Designing a minibinder against a Nudix hydrolase domain-containing protein

The target is a Nudix hydrolase domain-containing protein, or possibly one domain of it. Its binding site runs from strands bearing histidines and glutamines to a largely hydrophobic patch of phenylalanine, leucines and proline.

Target sequence: MTALVSCDHTSVGVLIFSTAGLLVFERATPPTGIAPVAGHIDQHGSPEQAAIAEVAEEVGLTVTHLHPLLTVWRPNQCRRPGDGEIGHRWWIYQAQATGPLRPSSREVRAPRWIYPDQLQQYAHRTAAYAAGNISEPEFAAQPGLTPVWVRFLHDLRLLTTPGDALAQIDEII

The binder has 73 residues and meets this site with its first helix.

Starting binder sequence: QNLFPTGPEGQARRALEDAITEAALALYRFRRAVSDFADAGPDDPELIAKLEAVREALREFIRKLREVIRRAQ

Structure prediction before any mutation:
Amino acid sequence: MTALVSCDHTSVGVLIFSTAGLLVFERATPPTGIAPVAGHIDQHGSPEQAAIAEVAEEVGLTVTHLHPLLTVWRPNQCRRPGDGEIGHRWWIYQAQATGPLRPSSREVRAPRWIYPDQLQQYAHRTAAYAAGNISEPEFAAQPGLTPVWVRFLHDLRLLTTPGDALAQIDEII
Amino acid sequence: QNLFPTGPEGQARRALEDAITEAALALYRFRRAVSDFADAGPDDPELIAKLEAVREALREFIRKLREVIRRAQ
């Protein structure tokens, strides 16, 4: 087991679309949930270099074009040891990418392309979890979106969530 | 970075790829609006608002598509 690297309070996120929808997967590591490609910048260099590297590592695709969508700080949890401050600076990109999917079994389970209906259903499940209607073990067994991704995808107008549900989700990111 | 050549040709290619990328996002948002409307029944009190959202998302997608065409010429 490799020792955990400290949290550098950064993350990139990468949305990849095809005719079959948005690429997401079940995270093999905490936090539990369905998410697009994401990861810390670490020593990859720029946020763009990190985005390209994370796409290759997690799903085996080669980025051919990268388009910035959103840069924001969010107080989301991290499994890594840190300095007591909670949160990350996020750079969210949309990518064009080529090649066959080659998911990393260490980081990715059940990669899939989903349409807006499926994305909305994952958001609904996360809302139920945030409201206390689904326990943590139940959520882990059949997850919705990781909470912070409900916030991002809502802000990017890829799903809708009632304001009170979104506020509850924000409390558990 | 090393994704494209530098200079005017590289800038034009990057601008076209940006436009294509933006159109793909607008298309997904349009699909989202259509799906939300399609799930509404005739008695949905938000039916008109959902139809307006479809219209707005379609206008946005068409705008992005026109930009792709302009850049591709």

All structures and binding effects here are computed rather than measured, so they may be mistaken. Each variant is built on and compared with the reference, the best design so far, which is initially the starting binder.

1. What does E17Y, in the binder's first helix, do? Computed binding stays about the same, and the reference is kept. Glutamate rests against target H65 and hydrogen-bonds to it, while tyrosine keeps the contact without the bond. That bond may contribute little, or the ring may compensate for it.

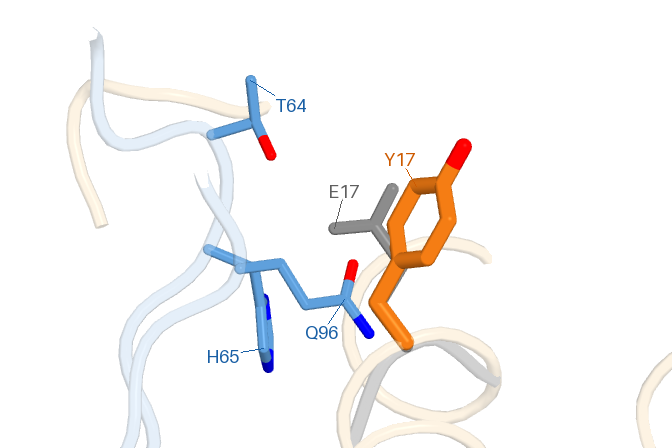
E17Y beside target T64, H65 and Q96, with the old side chain gray, the new one orange and target residues blue. Each close-up shows one of several predicted models, with close polar atoms joined by dashes; the text follows the consensus of the predictions, so the two can differ.

2. How does R29Y, farther along the helix, fare? It is predicted to bind far worse. The arginine lies against target R157, despite their like charges, and hydrogen-bonds to the backbone of target L156. The variant cannot be placed reliably, but a rigid ring may be unable to reproduce that bond.

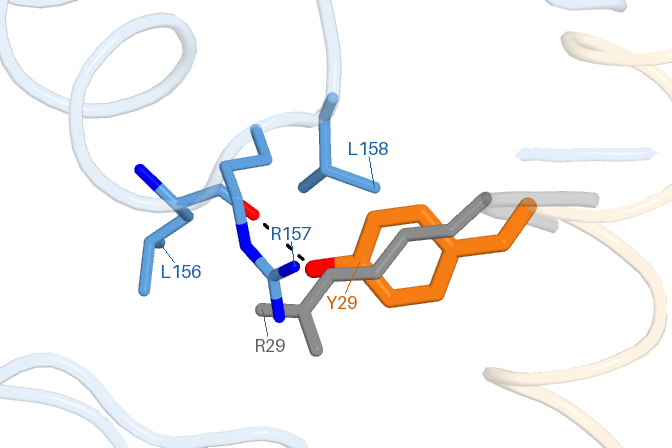
R29Y with target L156, R157 and L158.

3. What happens with L25V, in the middle of the helix? Predicted affinity is lower. Leucine nestles against target F17 and L158. Valine is also hydrophobic, but it is shorter and less suited to a helix. Either could matter, though the variant's position on the target is uncertain.

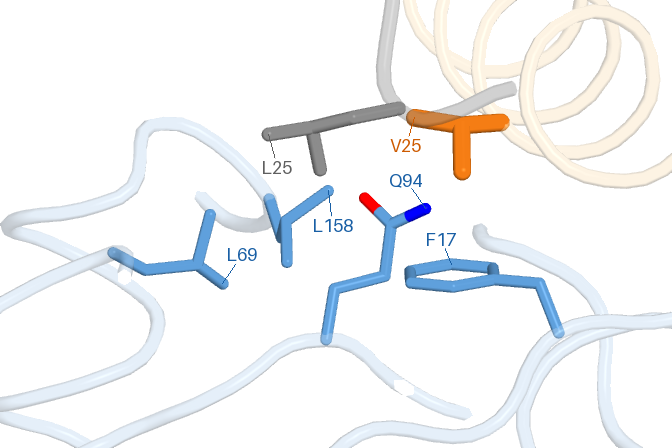
L25V among target F17, L69, Q94 and L158.

4. And L25Q at the same position? Computed binding drops sharply, and no dependable complex emerges. Glutamine has the length that valine lacks, but its polar amide is probably costly to bury against target F17 and L158.

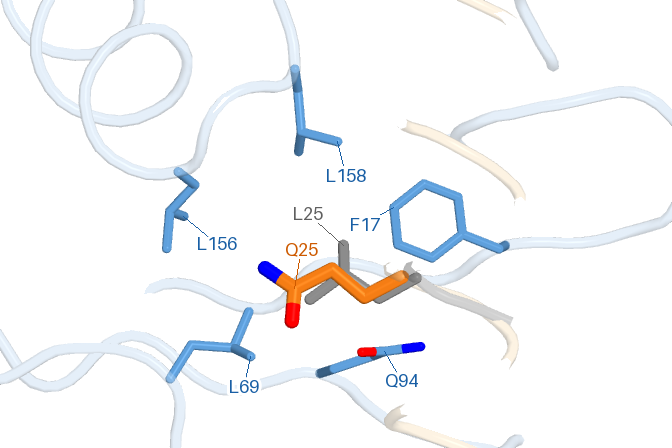
L25Q overlaid on the reference pose, near target F17, L69 and L158.

5. What comes of D18Y/R29L/R32L, which replaces charged residues along the helix? It scores far below the reference. Binder D18 normally hydrogen-bonds to target H65 and H67, R29 bonds to the target backbone, and R32 lies across target P116, L158 and L159. The new contacts are unresolved, and the loss cannot be assigned to one substitution.

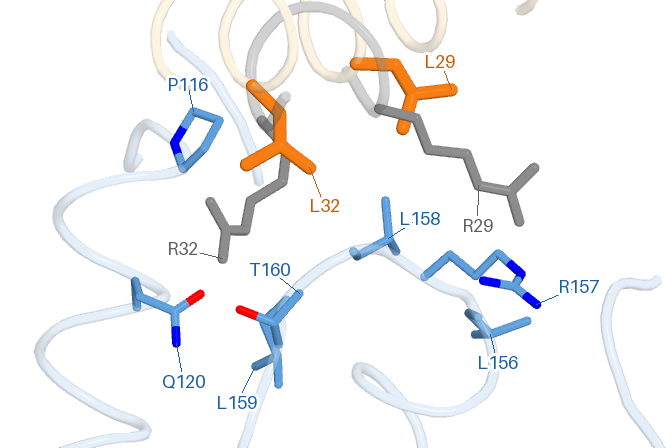
R32L and R29L with target P116 and L156 through T160.

6. Does R14V, earlier in the helix, change anything? Predicted affinity is essentially unchanged, so the reference stays. Arginine and valine both only graze target H65, suggesting a peripheral position. Binder L3 picks up a contact with target I52, with no evident benefit.

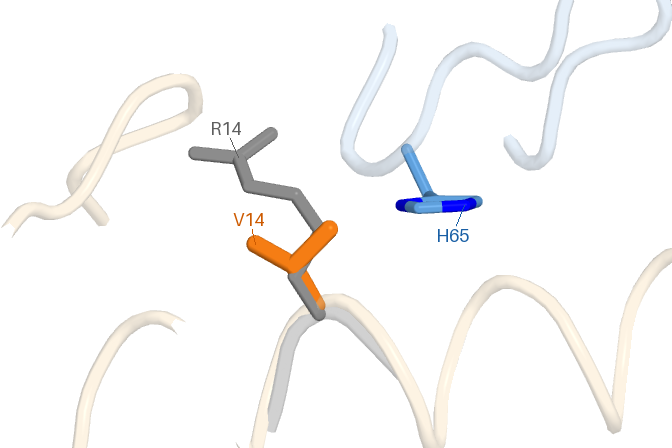
R14V next to target H65.

7. Where does the mid-helix substitution E22Y land? The variant is much less likely to bind, by the model. Glutamate touches target H67 and hydrogen-bonds to it. No trustworthy arrangement is found for tyrosine, whose bulky ring may be a poor replacement for a carboxylate beside this histidine.

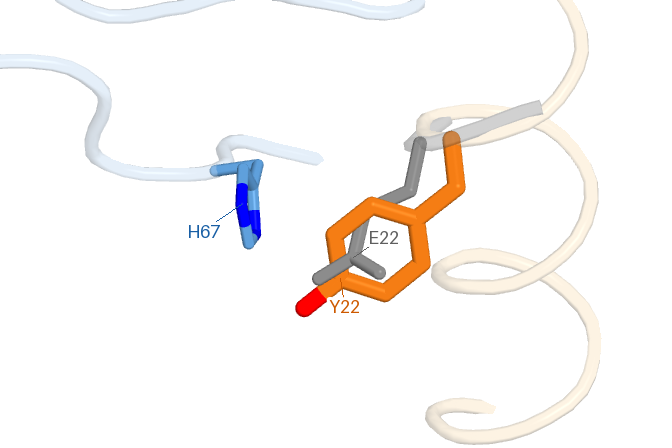
E22Y next to target H67.

8. What about E17S/T21N/R32P, spread along the helix? Computed binding goes far down, leaving the binder's placement unclear. In the reference, T21 contacts target H67 and hydrogen-bonds to target Q94 and Q96. Asparagine could disturb this, and proline tends to break helices, but the substitutions' effects are not separated here.

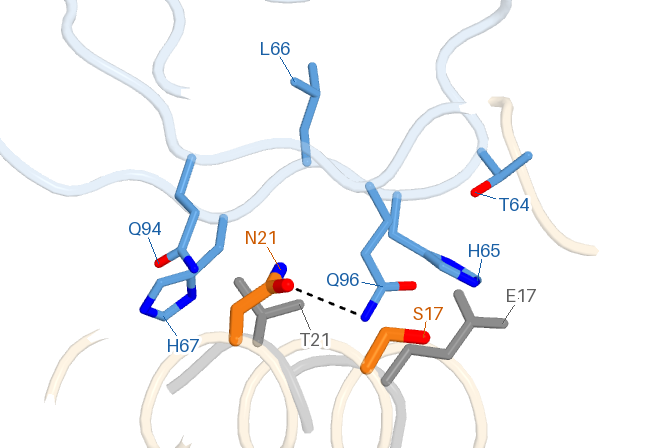
T21N and E17S with target H65, H67, Q94 and Q96.

9. How does L3M/Y28H/R32K, spanning the binder's opening loop and first helix, compare? It scores about level with the reference and is not carried forward. Histidine keeps the tyrosine's contacts with target F17, P116 and L158, but loses G21, L22 and the hydrogen bond to the I114 backbone. Lysine adds a hydrogen bond to target T160, methionine brushes target T64, and binder E17 gains a backbone bond to target Q96. Gains and losses may cancel.

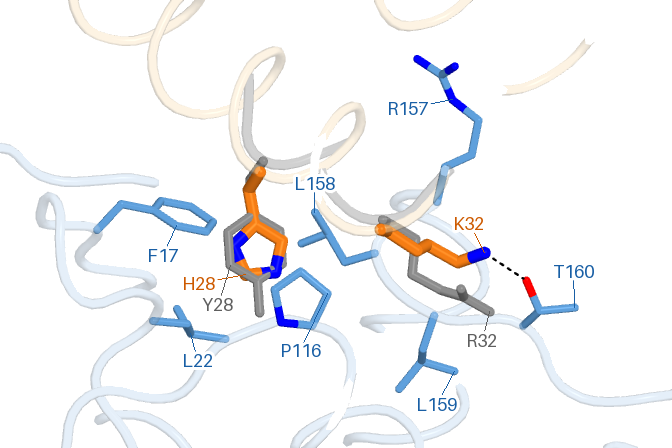
Y28H and R32K with target F17, L22, P116, L158 and T160.

10. What does tryptophan do in R29W? Predicted affinity is much lower, with no well-defined complex. Tryptophan can donate a hydrogen bond, but like tyrosine it probably lacks arginine's flexible reach toward the backbone of target L156.

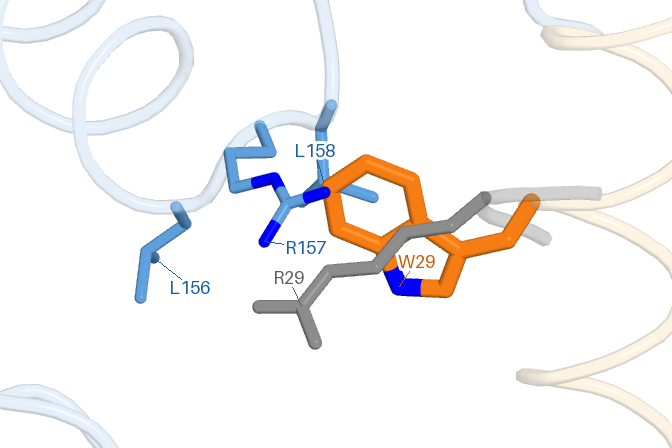
R29W with target L156, R157 and L158.

11. How does the helix take T21Q? The variant is predicted to bind worse. Threonine sits close against target H67 and Q94 while hydrogen-bonding to Q96. Glutamine is also polar but may be too long for this space, although its own contacts cannot be established.

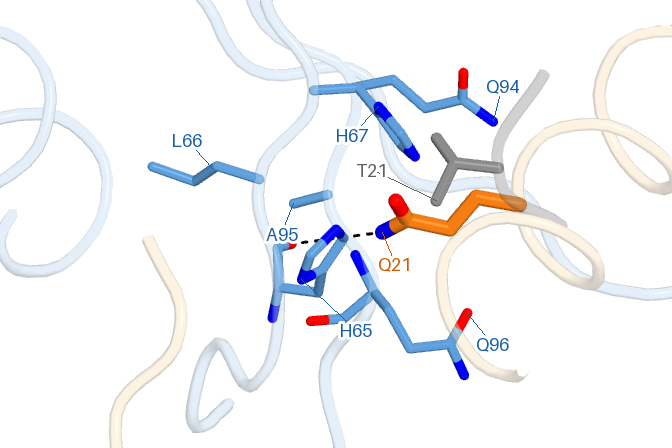
T21Q with target H67, Q94 and Q96.

12. What follows from L25E/R29E/R32H, on successive helical turns? Computed binding falls steeply, and the binding geometry is uncertain. Glutamate at binder position 29 could in principle attract target R157, but it cannot donate arginine's hydrogen bond. At position 25 it would put a charge against target F17 and L158. Any of the substitutions may contribute.

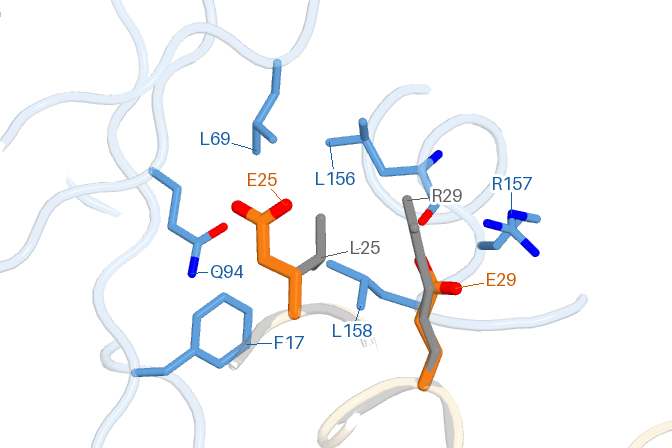
L25E and R29E overlaid on the reference pose, near target F17, L156, R157 and L158.

13. Does R29K, which keeps the positive charge, make a difference? It scores below the reference and has no reliable modelled position. Lysine costs less than the aromatic replacements, yet charge alone appears insufficient. Arginine's broad guanidinium group may be better at bonding to target L156 while lying against R157.

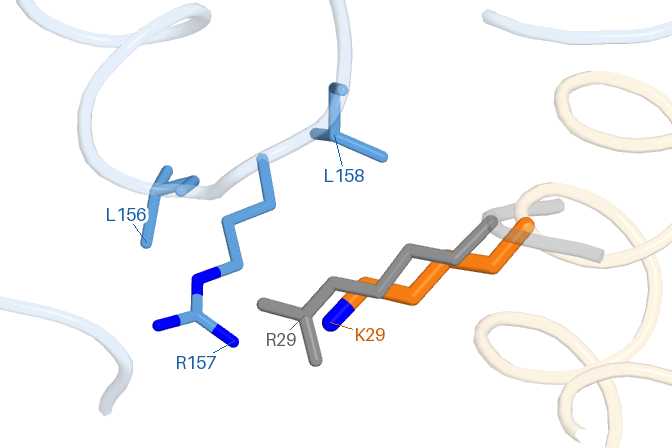
R29K with target L156, R157 and L158.

14. What if D18H/L25Y/R29Y lines the helix with rings? By the model, binding becomes far less likely. The original residues engage the target's histidines, hydrophobic patch and L156 backbone, respectively, and no clear arrangement replaces those contacts. R29Y alone already causes a large predicted loss, so little can be inferred about its companions.

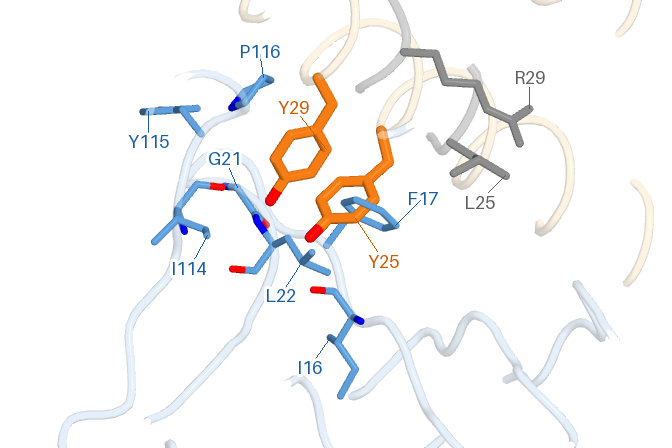
L25Y and R29Y overlaid on the reference pose, with target F17, L22, Y115 and P116.

15. What does R32K do by itself? Computed binding goes up, and this variant becomes the reference. Lysine retains arginine's contacts with target P116, L158 and L159, and also touches and hydrogen-bonds to T160. Its slender chain seems to suit the hydrophobic surface while bringing an amine to the polar edge. Binder Y28 additionally meets target Y115. In hindsight, L3M/Y28H probably offsets this benefit in variant 9.

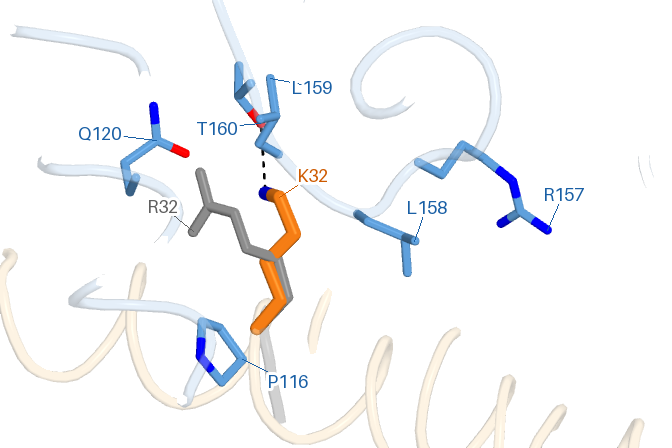
R32K with target P116, L158, L159 and T160.

16. With K32 in place, how does Q1N/E17N/T21S, in the opening loop and helix, fare? It is predicted to bind better and is the new reference. Where glutamine only skims the target, N1 rests on target T64 and hydrogen-bonds to the V63 backbone. Binder N17 stays against target H65 and adds a bond from its own backbone to target Q96. Serine keeps threonine's hydrogen bonds but no longer presses on target Q94. Binder L3 also gains contacts with target I52 and V63, and binder F4 with target E48. A better-seated loop may help, but no single substitution can take the credit.

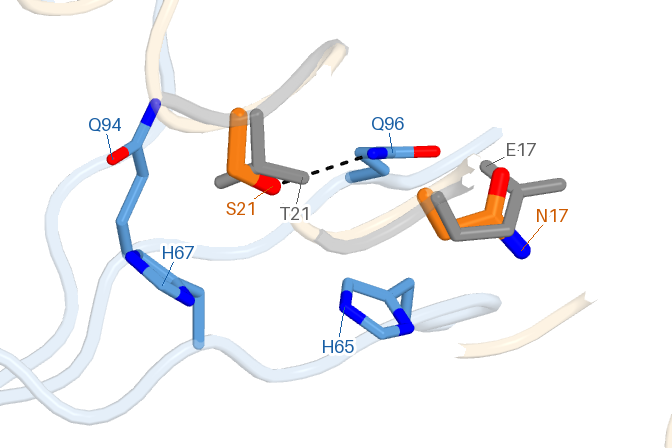
T21S and E17N with target H65, H67, Q94 and Q96.

17. What is the effect of R31M, late in the helix? Predicted affinity is higher, and the substitution is kept. Both side chains lie against target Y115 and P116, so their contacts do not explain the difference. Uncharged methionine may be easier to bury against these rings. Elsewhere, the backbone of binder D18 regains a hydrogen bond to target H65 seen in the starting design.

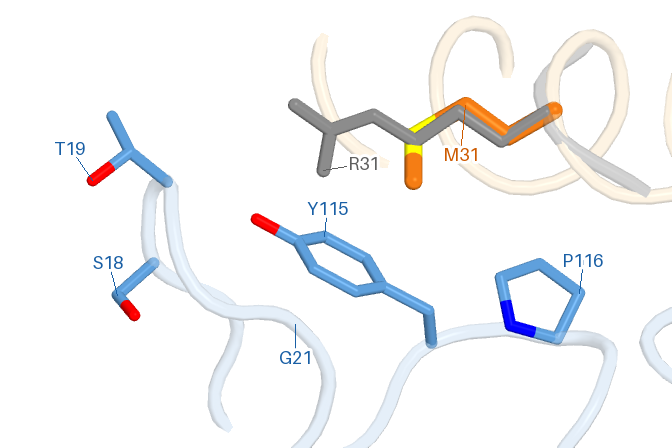
R31M with target G21, Y115 and P116.

The best design overall carries Q1N/E17N/T21S/R31M/R32K. It is predicted to bind far better than the starting binder, and its interface is modelled with confidence.

Final binder sequence: NNLFPTGPEGQARRALNDAISEAALALYRFMKAVSDFADAGPDDPELIAKLEAVREALREFIRKLREVIRRAQ

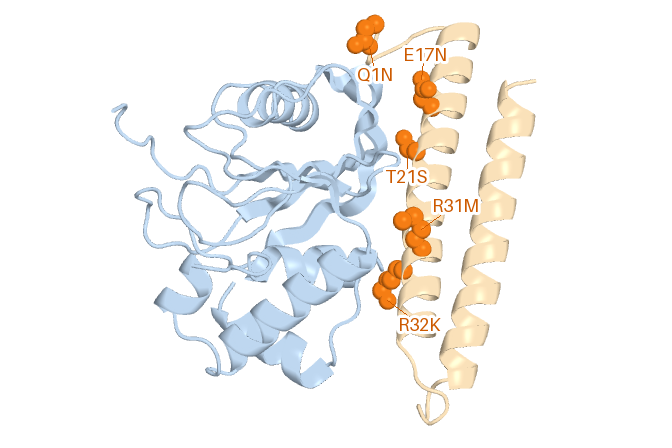
The final complex, with the target pale blue, the binder pale orange and side chains that differ from the start as orange spheres.

The predictions favor a helix that is polar where it crosses the target's strands. Binder D18 hydrogen-bonds to target H65 and H67, and binder E22 lies against H67. Position 21 suits a small hydroxyl residue, serine or threonine, beside target Q94 and Q96. Positions 14 and 17 appear more tolerant, and the opening loop can extend the interface toward target E48, I52 and T64.

Farther along, they favor leucine at 25 against target F17 and L158, and arginine at 29 for the backbone of target L156. Binder Y28 spans the patch around target F17 and P116, flanked by methionine at 31 and lysine at 32. That lysine still touches target T160 in the final model, though without the hydrogen bond. The substitutions to avoid, by these predictions, are a shorter or polar residue at 25, aromatics or even lysine at 29, tyrosine at 22 and glutamine at 21.